# Side-chain replacements in a nanobody against a tail fibers protein

The target is a tail fibers protein, or possibly one domain of it.

Target sequence: MTEQIDNIAIREALKKMFSVGTHSLQFTKKDGTVREMIATRDPALMPFETYEKWLVPNVEKPRKESETSLPVYEIAVEGFRSFGLDSLINVDGLTPAQIVEIYK

Starting nanobody sequence: QVQLVESGGGLVQAGGSLRLSCAASGSTFIIDLMGWYRQAPGKQRELVAAILDGGPPQYADSVKGRFTISRGNAKNTVYLQMNSLSVEDTAVYYCAAVLFTPGDSLLGADAYNYWGQGTQVTVSS

Structure prediction before any mutation:
Amino acid sequence: MTEQIDNIAIREALKKMFSVGTHSLQFTKKDGTVREMIATRDPALMPFETYEKWLVPNVEKPRKESETSLPVYEIAVEGFRSFGLDSLINVDGLTPAQIVEIYK
Amino acid sequence: QVQLVESGGGLVQAGGSLRLSCAASGSTFIIDLMGWYRQAPGKQRELVAAILDGGPPQYADSVKGRFTISRGNAKNTVYLQMNSLSVEDTAVYYCAAVLFTPGDSLLGADAYNYWGQGTQVTVSS
Repeated sequence: MTEQIDNIAIREALKKMFSVGTHSLQFTKKDGTVREMIATRDPALMPFETYEKWLVPNVEKPRKESETSLPVYEIAVEGFRSFGLDSLINVDGLTPAQIVEIYK
Repeated sequence: QVQLVESGGGLVQAGGSLRLSCAASGSTFIIDLMGWYRQAPGKQRELVAAILDGGPPQYADSVKGRFTISRGNAKNTVYLQMNSLSVEDTAVYYCAAVLFTPGDSLLGADAYNYWGQGTQVTVSS
């Protein structure tokens, strides 16, 4: 039984999984509540305007990067969301360990 | 601390090609979204190409079929192959990048934007 999943491994597997179609994921938000969303990283489902909205050059100073999250496009809100890899409960009913094994 | 450095610009004849490169330094993590903007004299900046980490490229209609964005082996390097260039492609090209983190709200994500200094592309007729 795998008790801990490497964040690099799960992040790479999730990028492959979400690259095709939409998927339902559950994760724990910072306030302790479980959130579900339907999301994708499939370019056929992500209009170019989404990238224009988020990839805007500006002069603001950069903040520290996070290595423990993955951005996805949430269908219902038509926008990018990010969830913490440590907060992930499942995607399409599959645990992080199962996802890593399937998409390794 | 993340710095984007563009290279590969220059002067090229119409119908010609150029390959732009952008390297992100100062980051030990893969940048989530990278892309290229351009700004011609007297015009507003426009996004011409973008690529999500682990995703296929996306293009503005004005460059589809002529430009190709790709990521390098280290994934924090992005390239723009520009073919069939015309005078209308003359601009300063800027590399741009975004790192997303979970937001504090139920509906959002925090985004950290990075940009380069630009590289001039001049297409002569």

Numbering is sequential along each chain and follows no antibody scheme. The target site combines a largely nonpolar surface (Phe48, Tyr51, Trp54, Leu55, Pro71 and Phe80) with basic residues, including Arg11, Lys15 and Lys30. The starting binder meets it with all three complementarity-determining regions (CDRs) and part of its framework. All structures and changes in binding described here come from computation, not measurement.

Each candidate is made from, and compared with, the working design, meaning the best design up to that point.

## Ser27→Ile, Phe29→Gly, Asp53→Pro and Tyr59→Phe

Together, these CDR1 and CDR2 replacements are expected to reduce affinity, and the candidate cannot be placed reliably. Binder Asp53 originally forms salt bridges with target Arg11 and Lys15, while binder Phe29 rests against target Glu65 and Glu67. Positions 27 and 59 contribute little contact. Losing the charge or the ring could be costly, but neither is tested separately.

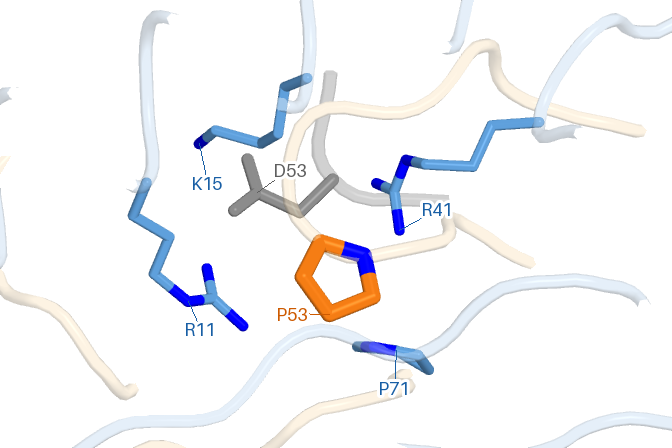
Asp53→Pro is shown with the old side chain in gray, the new one in orange, and target Arg11, Lys15, Arg41 and Pro71 in blue. The close-ups each come from a single predicted structure, whose polar contacts are dashed; a bond that most other predictions lack is treated as absent in the text.

## Leu107→Asp

With Leu107→Asp in CDR3, the nanobody is more likely to bind, by the model. Both side chains only graze target Arg81, and binder Tyr114 loses its packing against target Pro62. The contacts offer no clear explanation, although a carboxylate may suit this basic neighborhood better than leucine. Asp107 enters the working design.

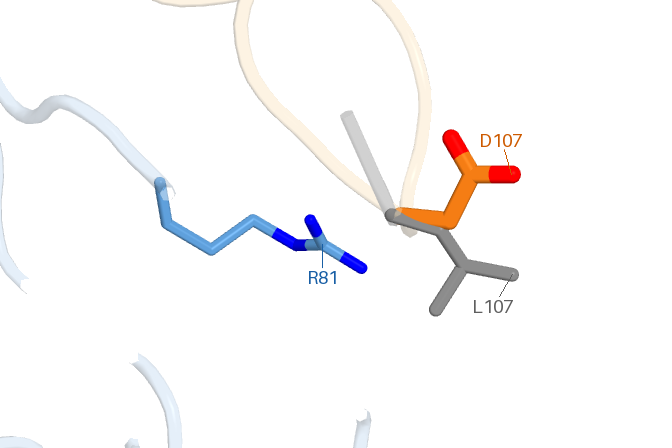
Leu107→Asp is shown beside target Arg81.

## Gly26→Glu and Ala96→Met

This pair gives a predicted loss. In CDR1, Glu26 gains a salt bridge with target Arg63, but binder Tyr112 loses its contact with that arginine. In CDR3, Met96 gives up alanine's faint contact with target Leu55. The new ion pair may displace a useful interaction, or the larger methionine may fit poorly.

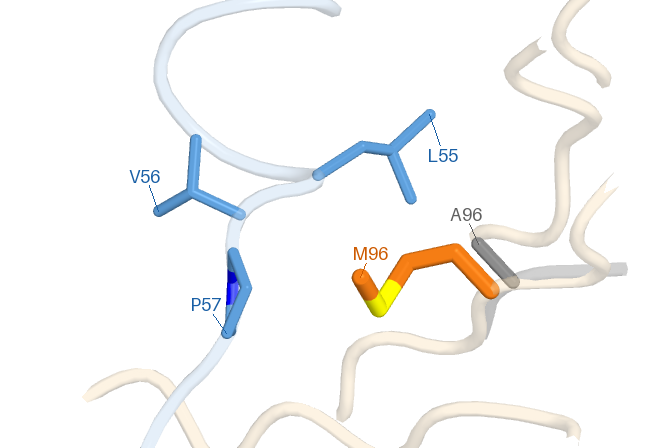
Ala96→Met is shown with target Leu55, Val56 and Pro57.

## Gln58→Trp and Leu106→Asp

Combining these replacements is expected to enhance affinity. In CDR2, Gln58 lies against target Phe48 and Tyr51, whereas the broader tryptophan covers Pro43, Phe48 and Glu49. In CDR3, a scarcely engaged leucine gives way to Asp106, which contacts target Lys29 and forms both a salt bridge to Lys30 and a hydrogen bond to its backbone.

The binder repositions, shedding some packing while its Asp107 pairs with target Arg35. Aromatic coverage and charge matching are both plausible contributors, and both replacements are carried forward.

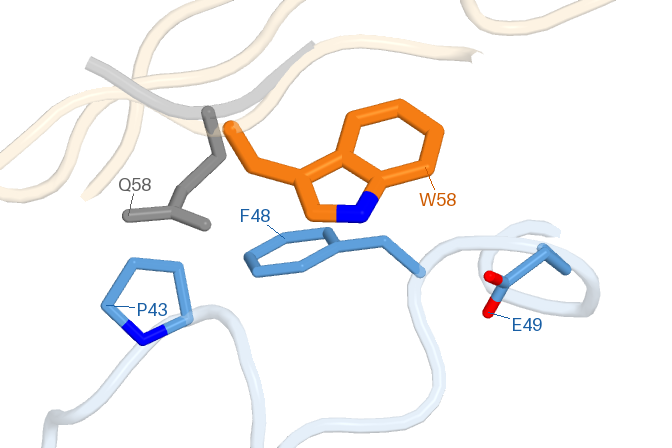
Gln58→Trp is shown with target Pro43, Phe48 and Glu49, with the old binder overlaid on the new pose.

## Leu33→Ile, Phe100→Trp, Tyr112→Glu and Asn113→Thr

This candidate is far inferior by the score and has no dependable placement. All four original residues engage the target: Leu33 at Phe48 and Tyr51, Phe100 at Pro71 and Phe80, Tyr112 along Glu60 to Pro62, and Asn113 through a hydrogen bond to the Val56 backbone. With so much disturbed, no single cause can be assigned.

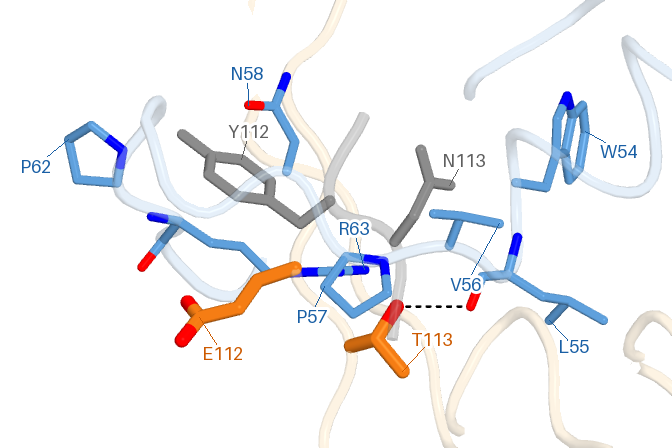
Tyr112→Glu and Asn113→Thr are shown with target Trp54 through Asn58, Pro62 and Arg63.

## Tyr112→Glu

On its own, Tyr112→Glu brings a large predicted loss. The tyrosine lies along target Glu60, Lys61 and Pro62. Glutamate instead contacts Lys61 and Arg63 and hydrogen-bonds to the Arg63 backbone, without forming a salt bridge. In this setting, the polar contact apparently fails to make up for the ring.

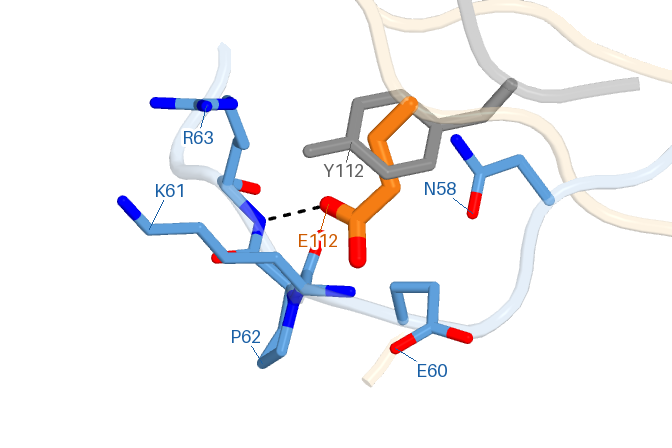
Tyr112→Glu is shown with target Asn58 and Glu60 through Arg63.

## Phe100→Trp and Tyr112→Glu

The two replacements are expected to hurt severely, and the model finds no convincing arrangement. Tryptophan may be too large for the space binder Phe100 occupies against target Pro71 and Phe80. However, Tyr112→Glu is already very unfavorable alone, so the tryptophan's own effect is unknown.

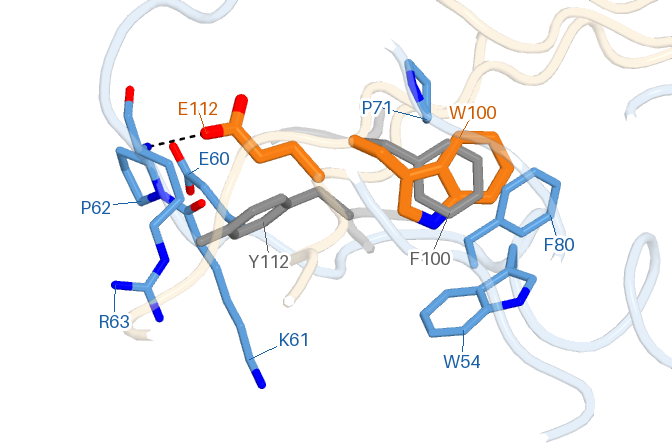
Tyr112→Glu and Phe100→Trp are shown with target Trp54, Glu60 through Arg63, Pro71 and Phe80.

## Gly108→Leu and Tyr112→Glu

By the model, this combination is much less likely to bind. Leu108 reaches target Val77 and Gly79, where glycine only skimmed Arg81 and Ser82, and Glu112 hydrogen-bonds to the target Lys61 backbone. As the binder moves, Asp106 gains a salt bridge with target Lys29 but loses its hydrogen bond to Lys30, and Asp107 separates from target Arg35. The added contacts seem insufficient to offset these losses and the missing tyrosine.

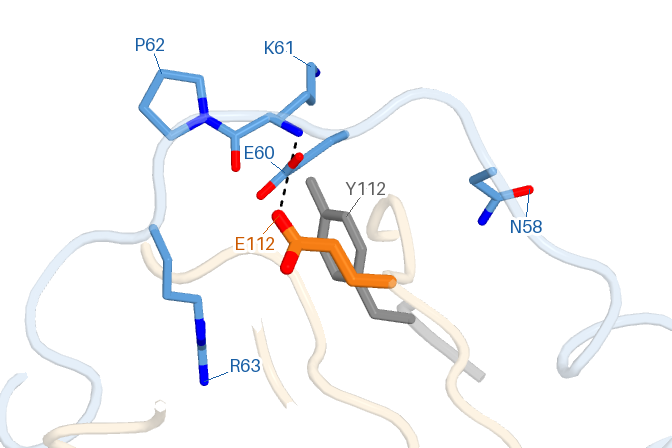
Tyr112→Glu is drawn near target Asn58, Glu60, Lys61, Pro62 and Arg63.

## Asp32→Gly

Asp32→Gly in CDR1 is expected to reduce affinity sharply, and it leaves the binding geometry uncertain. Asp32 touches target Pro71 in the working design and pairs with target Arg11 in the starting complex. Glycine removes that side chain and may also loosen the loop.

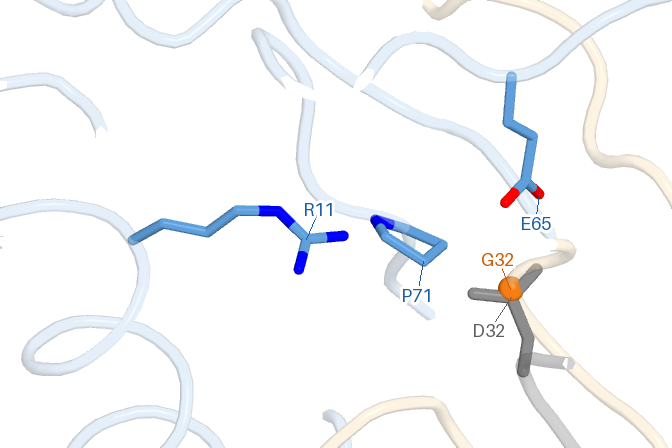
Asp32→Gly is shown with target Arg11, Glu65 and Pro71.

## Pro57→Leu

A large predicted loss follows Pro57→Leu in the binder's CDR2. The proline only brushes target Pro43, and leucine makes no lasting contact, so the contacts do not explain the result. Proline's restricted backbone may help position neighboring Trp58.

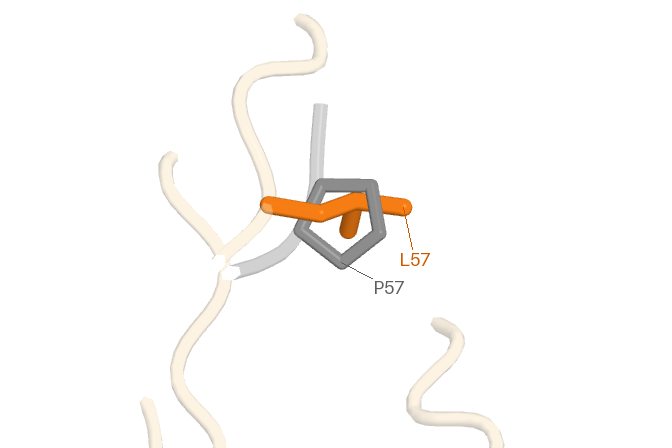
Pro57→Leu is shown with the old binder superposed on the new pose.

## Gly54→Asp

The Gly54→Asp candidate is markedly inferior by the score. This CDR2 glycine lightly contacts target Lys15 and Ser19. Aspartate forms a salt bridge with Lys15 but also approaches the like charge of target Glu12. In the altered pose, binder Asp53 trades its Lys15 salt bridge for one with target Arg41 and loses its backbone hydrogen bond to that arginine. The added acid may be competing with its neighbor.

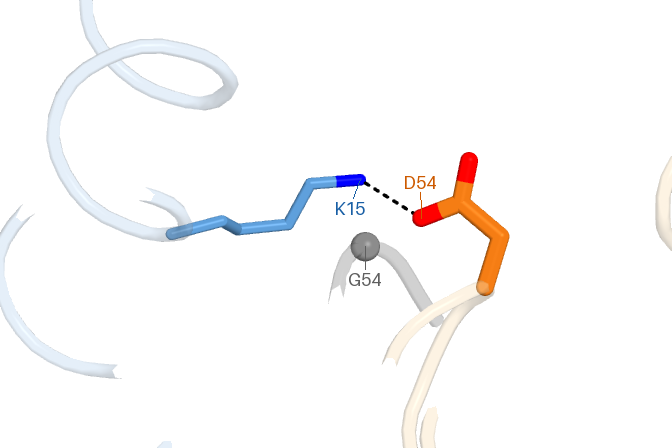
Gly54→Asp is shown beside target Lys15.

## Ala111→Tyr

Predicted binding is essentially unchanged by Ala111→Tyr in CDR3. Alanine makes marginal contact with target Asn58, and tyrosine is similarly loose against Trp54 and Val56. Elsewhere, binder Asp107 gains contact with target Phe27 while binder Trp115 leaves target Pro57. The ring appears to add little and is not retained.

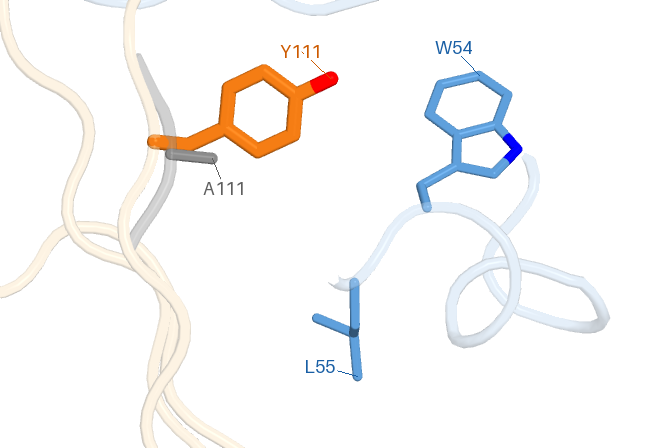
Ala111→Tyr is shown with target Trp54 and Leu55.

## Trp58→Thr and Gly108→Leu

Taken together, these replacements are expected to hurt. Thr58 contacts target Phe48 and Tyr51 but lacks tryptophan's reach to Pro43 and Glu49, while Leu108 settles against target Trp54, Gly79 and Arg81. The binder moves, breaking the Asp106 hydrogen bond to target Lys30 and the Asp107 salt bridge to target Arg35. This undoes several contacts that arrived with Trp58 and Asp106, which may explain the decline.

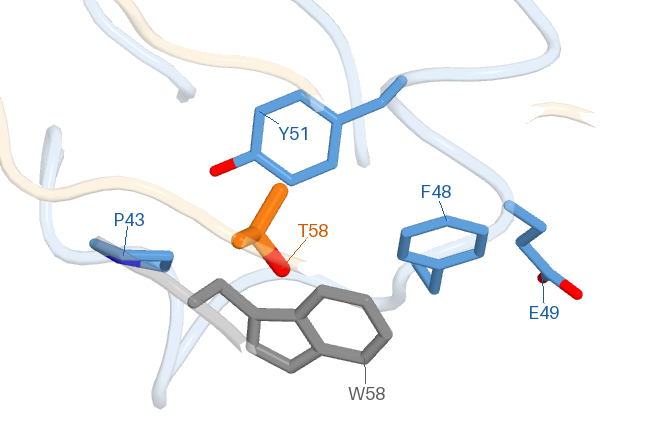
Trp58→Thr is shown with target Pro43, Phe48, Glu49 and Tyr51.

## Tyr114→Asp

Tyr114→Asp makes the nanobody far less likely to bind, by the model. This CDR3 tyrosine has only a glancing contact with target Pro62, and aspartate finds no consistent partner. The effect may be indirect: the complex rearranges, and despite some new contacts, binder Leu47, Trp58 and Asp106 lose packing against target Phe48, Pro43 and Lys29, respectively.

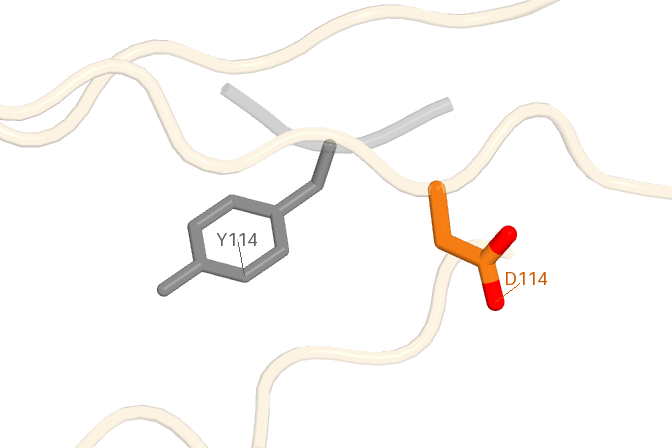
Tyr114→Asp is shown with the old binder overlaid on the new pose.

## Leu33→Ile, Gly55→Ser, Gly108→Leu and Tyr112→Glu

These four replacements yield a predicted gain. Ser55 in CDR2 adds a hydrogen bond to the target Arg41 backbone, and Leu108 rests against target Val56, where both glycines had little contact. Ile33 gives up leucine's packing with target Phe48 and Tyr51, and Glu112 only grazes target Arg63. In the new pose, binder Arg45 pairs with target Glu52, Phe100 reaches target Leu55, and Asp106 forms a salt bridge with target Lys29 while losing its hydrogen bond to Lys30.

Gly108→Leu with Tyr112→Glu is strongly unfavorable in the same background, so the reversal depends on Ile33, Ser55 or both. They may favor a pose that no longer needs the tyrosine ring. All four replacements join the working design.

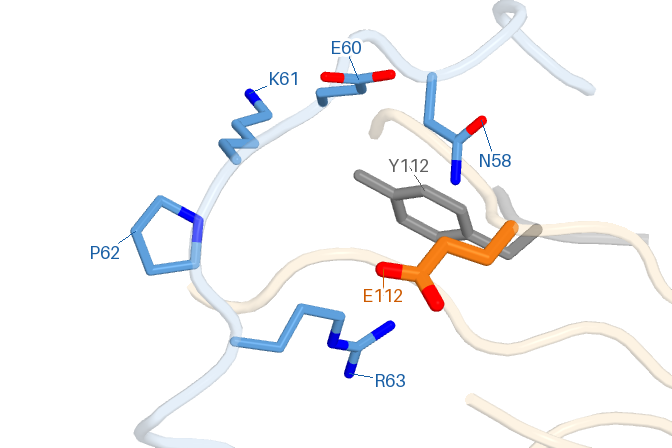
Tyr112→Glu is shown alongside target Asn58 and Glu60 through Arg63.

## Ile30→Thr

Ile30→Thr in CDR1 is expected to reduce affinity. Neither side chain holds a persistent contact with the target, yet binder Phe29, Arg45 and Leu47 lose their respective interactions with target Lys64, Glu52 and Tyr51. An effect on loop shape is possible, but direct contacts give no explanation.

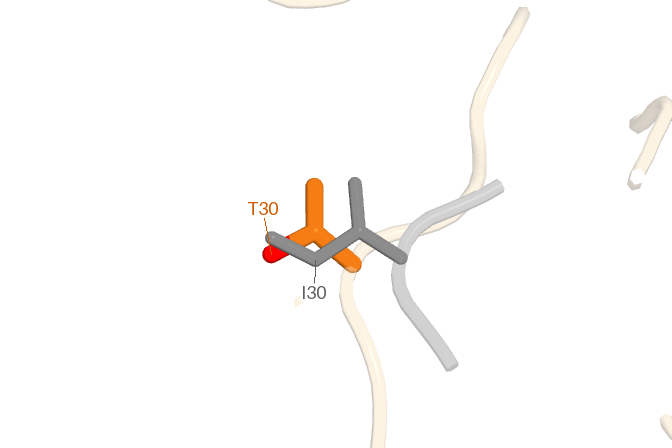
Ile30→Thr is shown with no target residue near enough to draw.

## Asp32→Val and Ser105→Ala

This pair produces a large predicted loss, with no trustworthy placement of the binder. Valine cannot keep the salt bridge between Asp32 and target Arg11, whereas Ser105 in CDR3 only skims target Ser82. Losing the acid is the likelier cause, consistent with Asp32→Gly, although the two replacements are not separated.

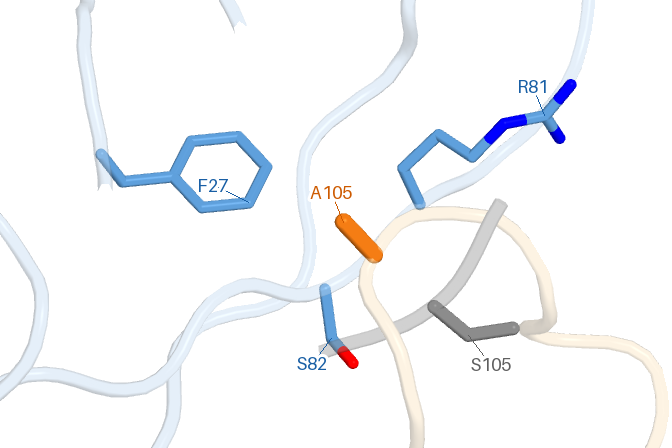
Ser105→Ala is shown with target Phe27, Arg81 and Ser82.

## The final design and what the predictions favor

The best design carries Leu33→Ile, Gly55→Ser, Gln58→Trp, Leu106→Asp, Leu107→Asp, Gly108→Leu and Tyr112→Glu. It is far superior to the starting nanobody by the score, and its interface is predicted with moderate confidence.

Final nanobody sequence: QVQLVESGGGLVQAGGSLRLSCAASGSTFIIDIMGWYRQAPGKQRELVAAILDGSPPWYADSVKGRFTISRGNAKNTVYLQMNSLSVEDTAVYYCAAVLFTPGDSDDLADAENYWGQGTQVTVSS

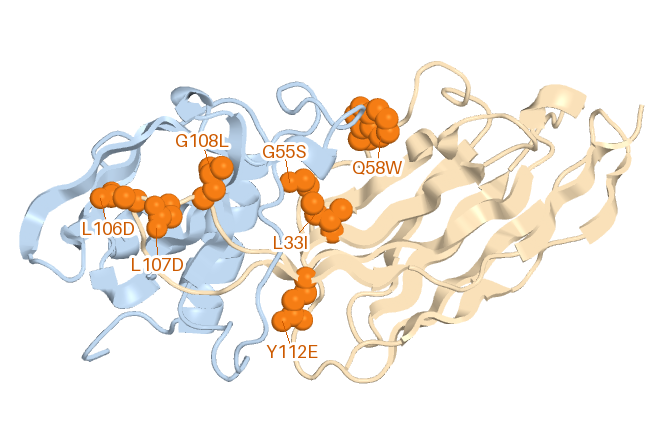
The final complex is shown with the target in pale blue, the binder in pale orange, and side chains that differ from the start as orange spheres.

The predictions favor aromatic and aliphatic side chains over the target's nonpolar surface. Binder Trp58 covers target Phe48, binder Tyr37, Leu47 and Val98 meet target Tyr51, and binder Phe100 spans target Leu55, Pro71 and Phe80. They also favor matched charges, with binder Asp32, Asp53 and Asp106 facing target Arg11, Lys15 and Lys29, and binder Arg45 facing target Glu52. Aspartate at binder position 107 is the only replacement predicted to help in isolation. Ile33, Ser55, Leu108 and Glu112 are supported only as a set.

The predictions disfavor removing the binder's Asp32, adding an acid at position 54, or introducing Glu112 without its companions. They also argue for keeping binder Ile30, Pro57 and Tyr114, where the replacements tried are expected to hurt even though these residues make little or no contact with the target.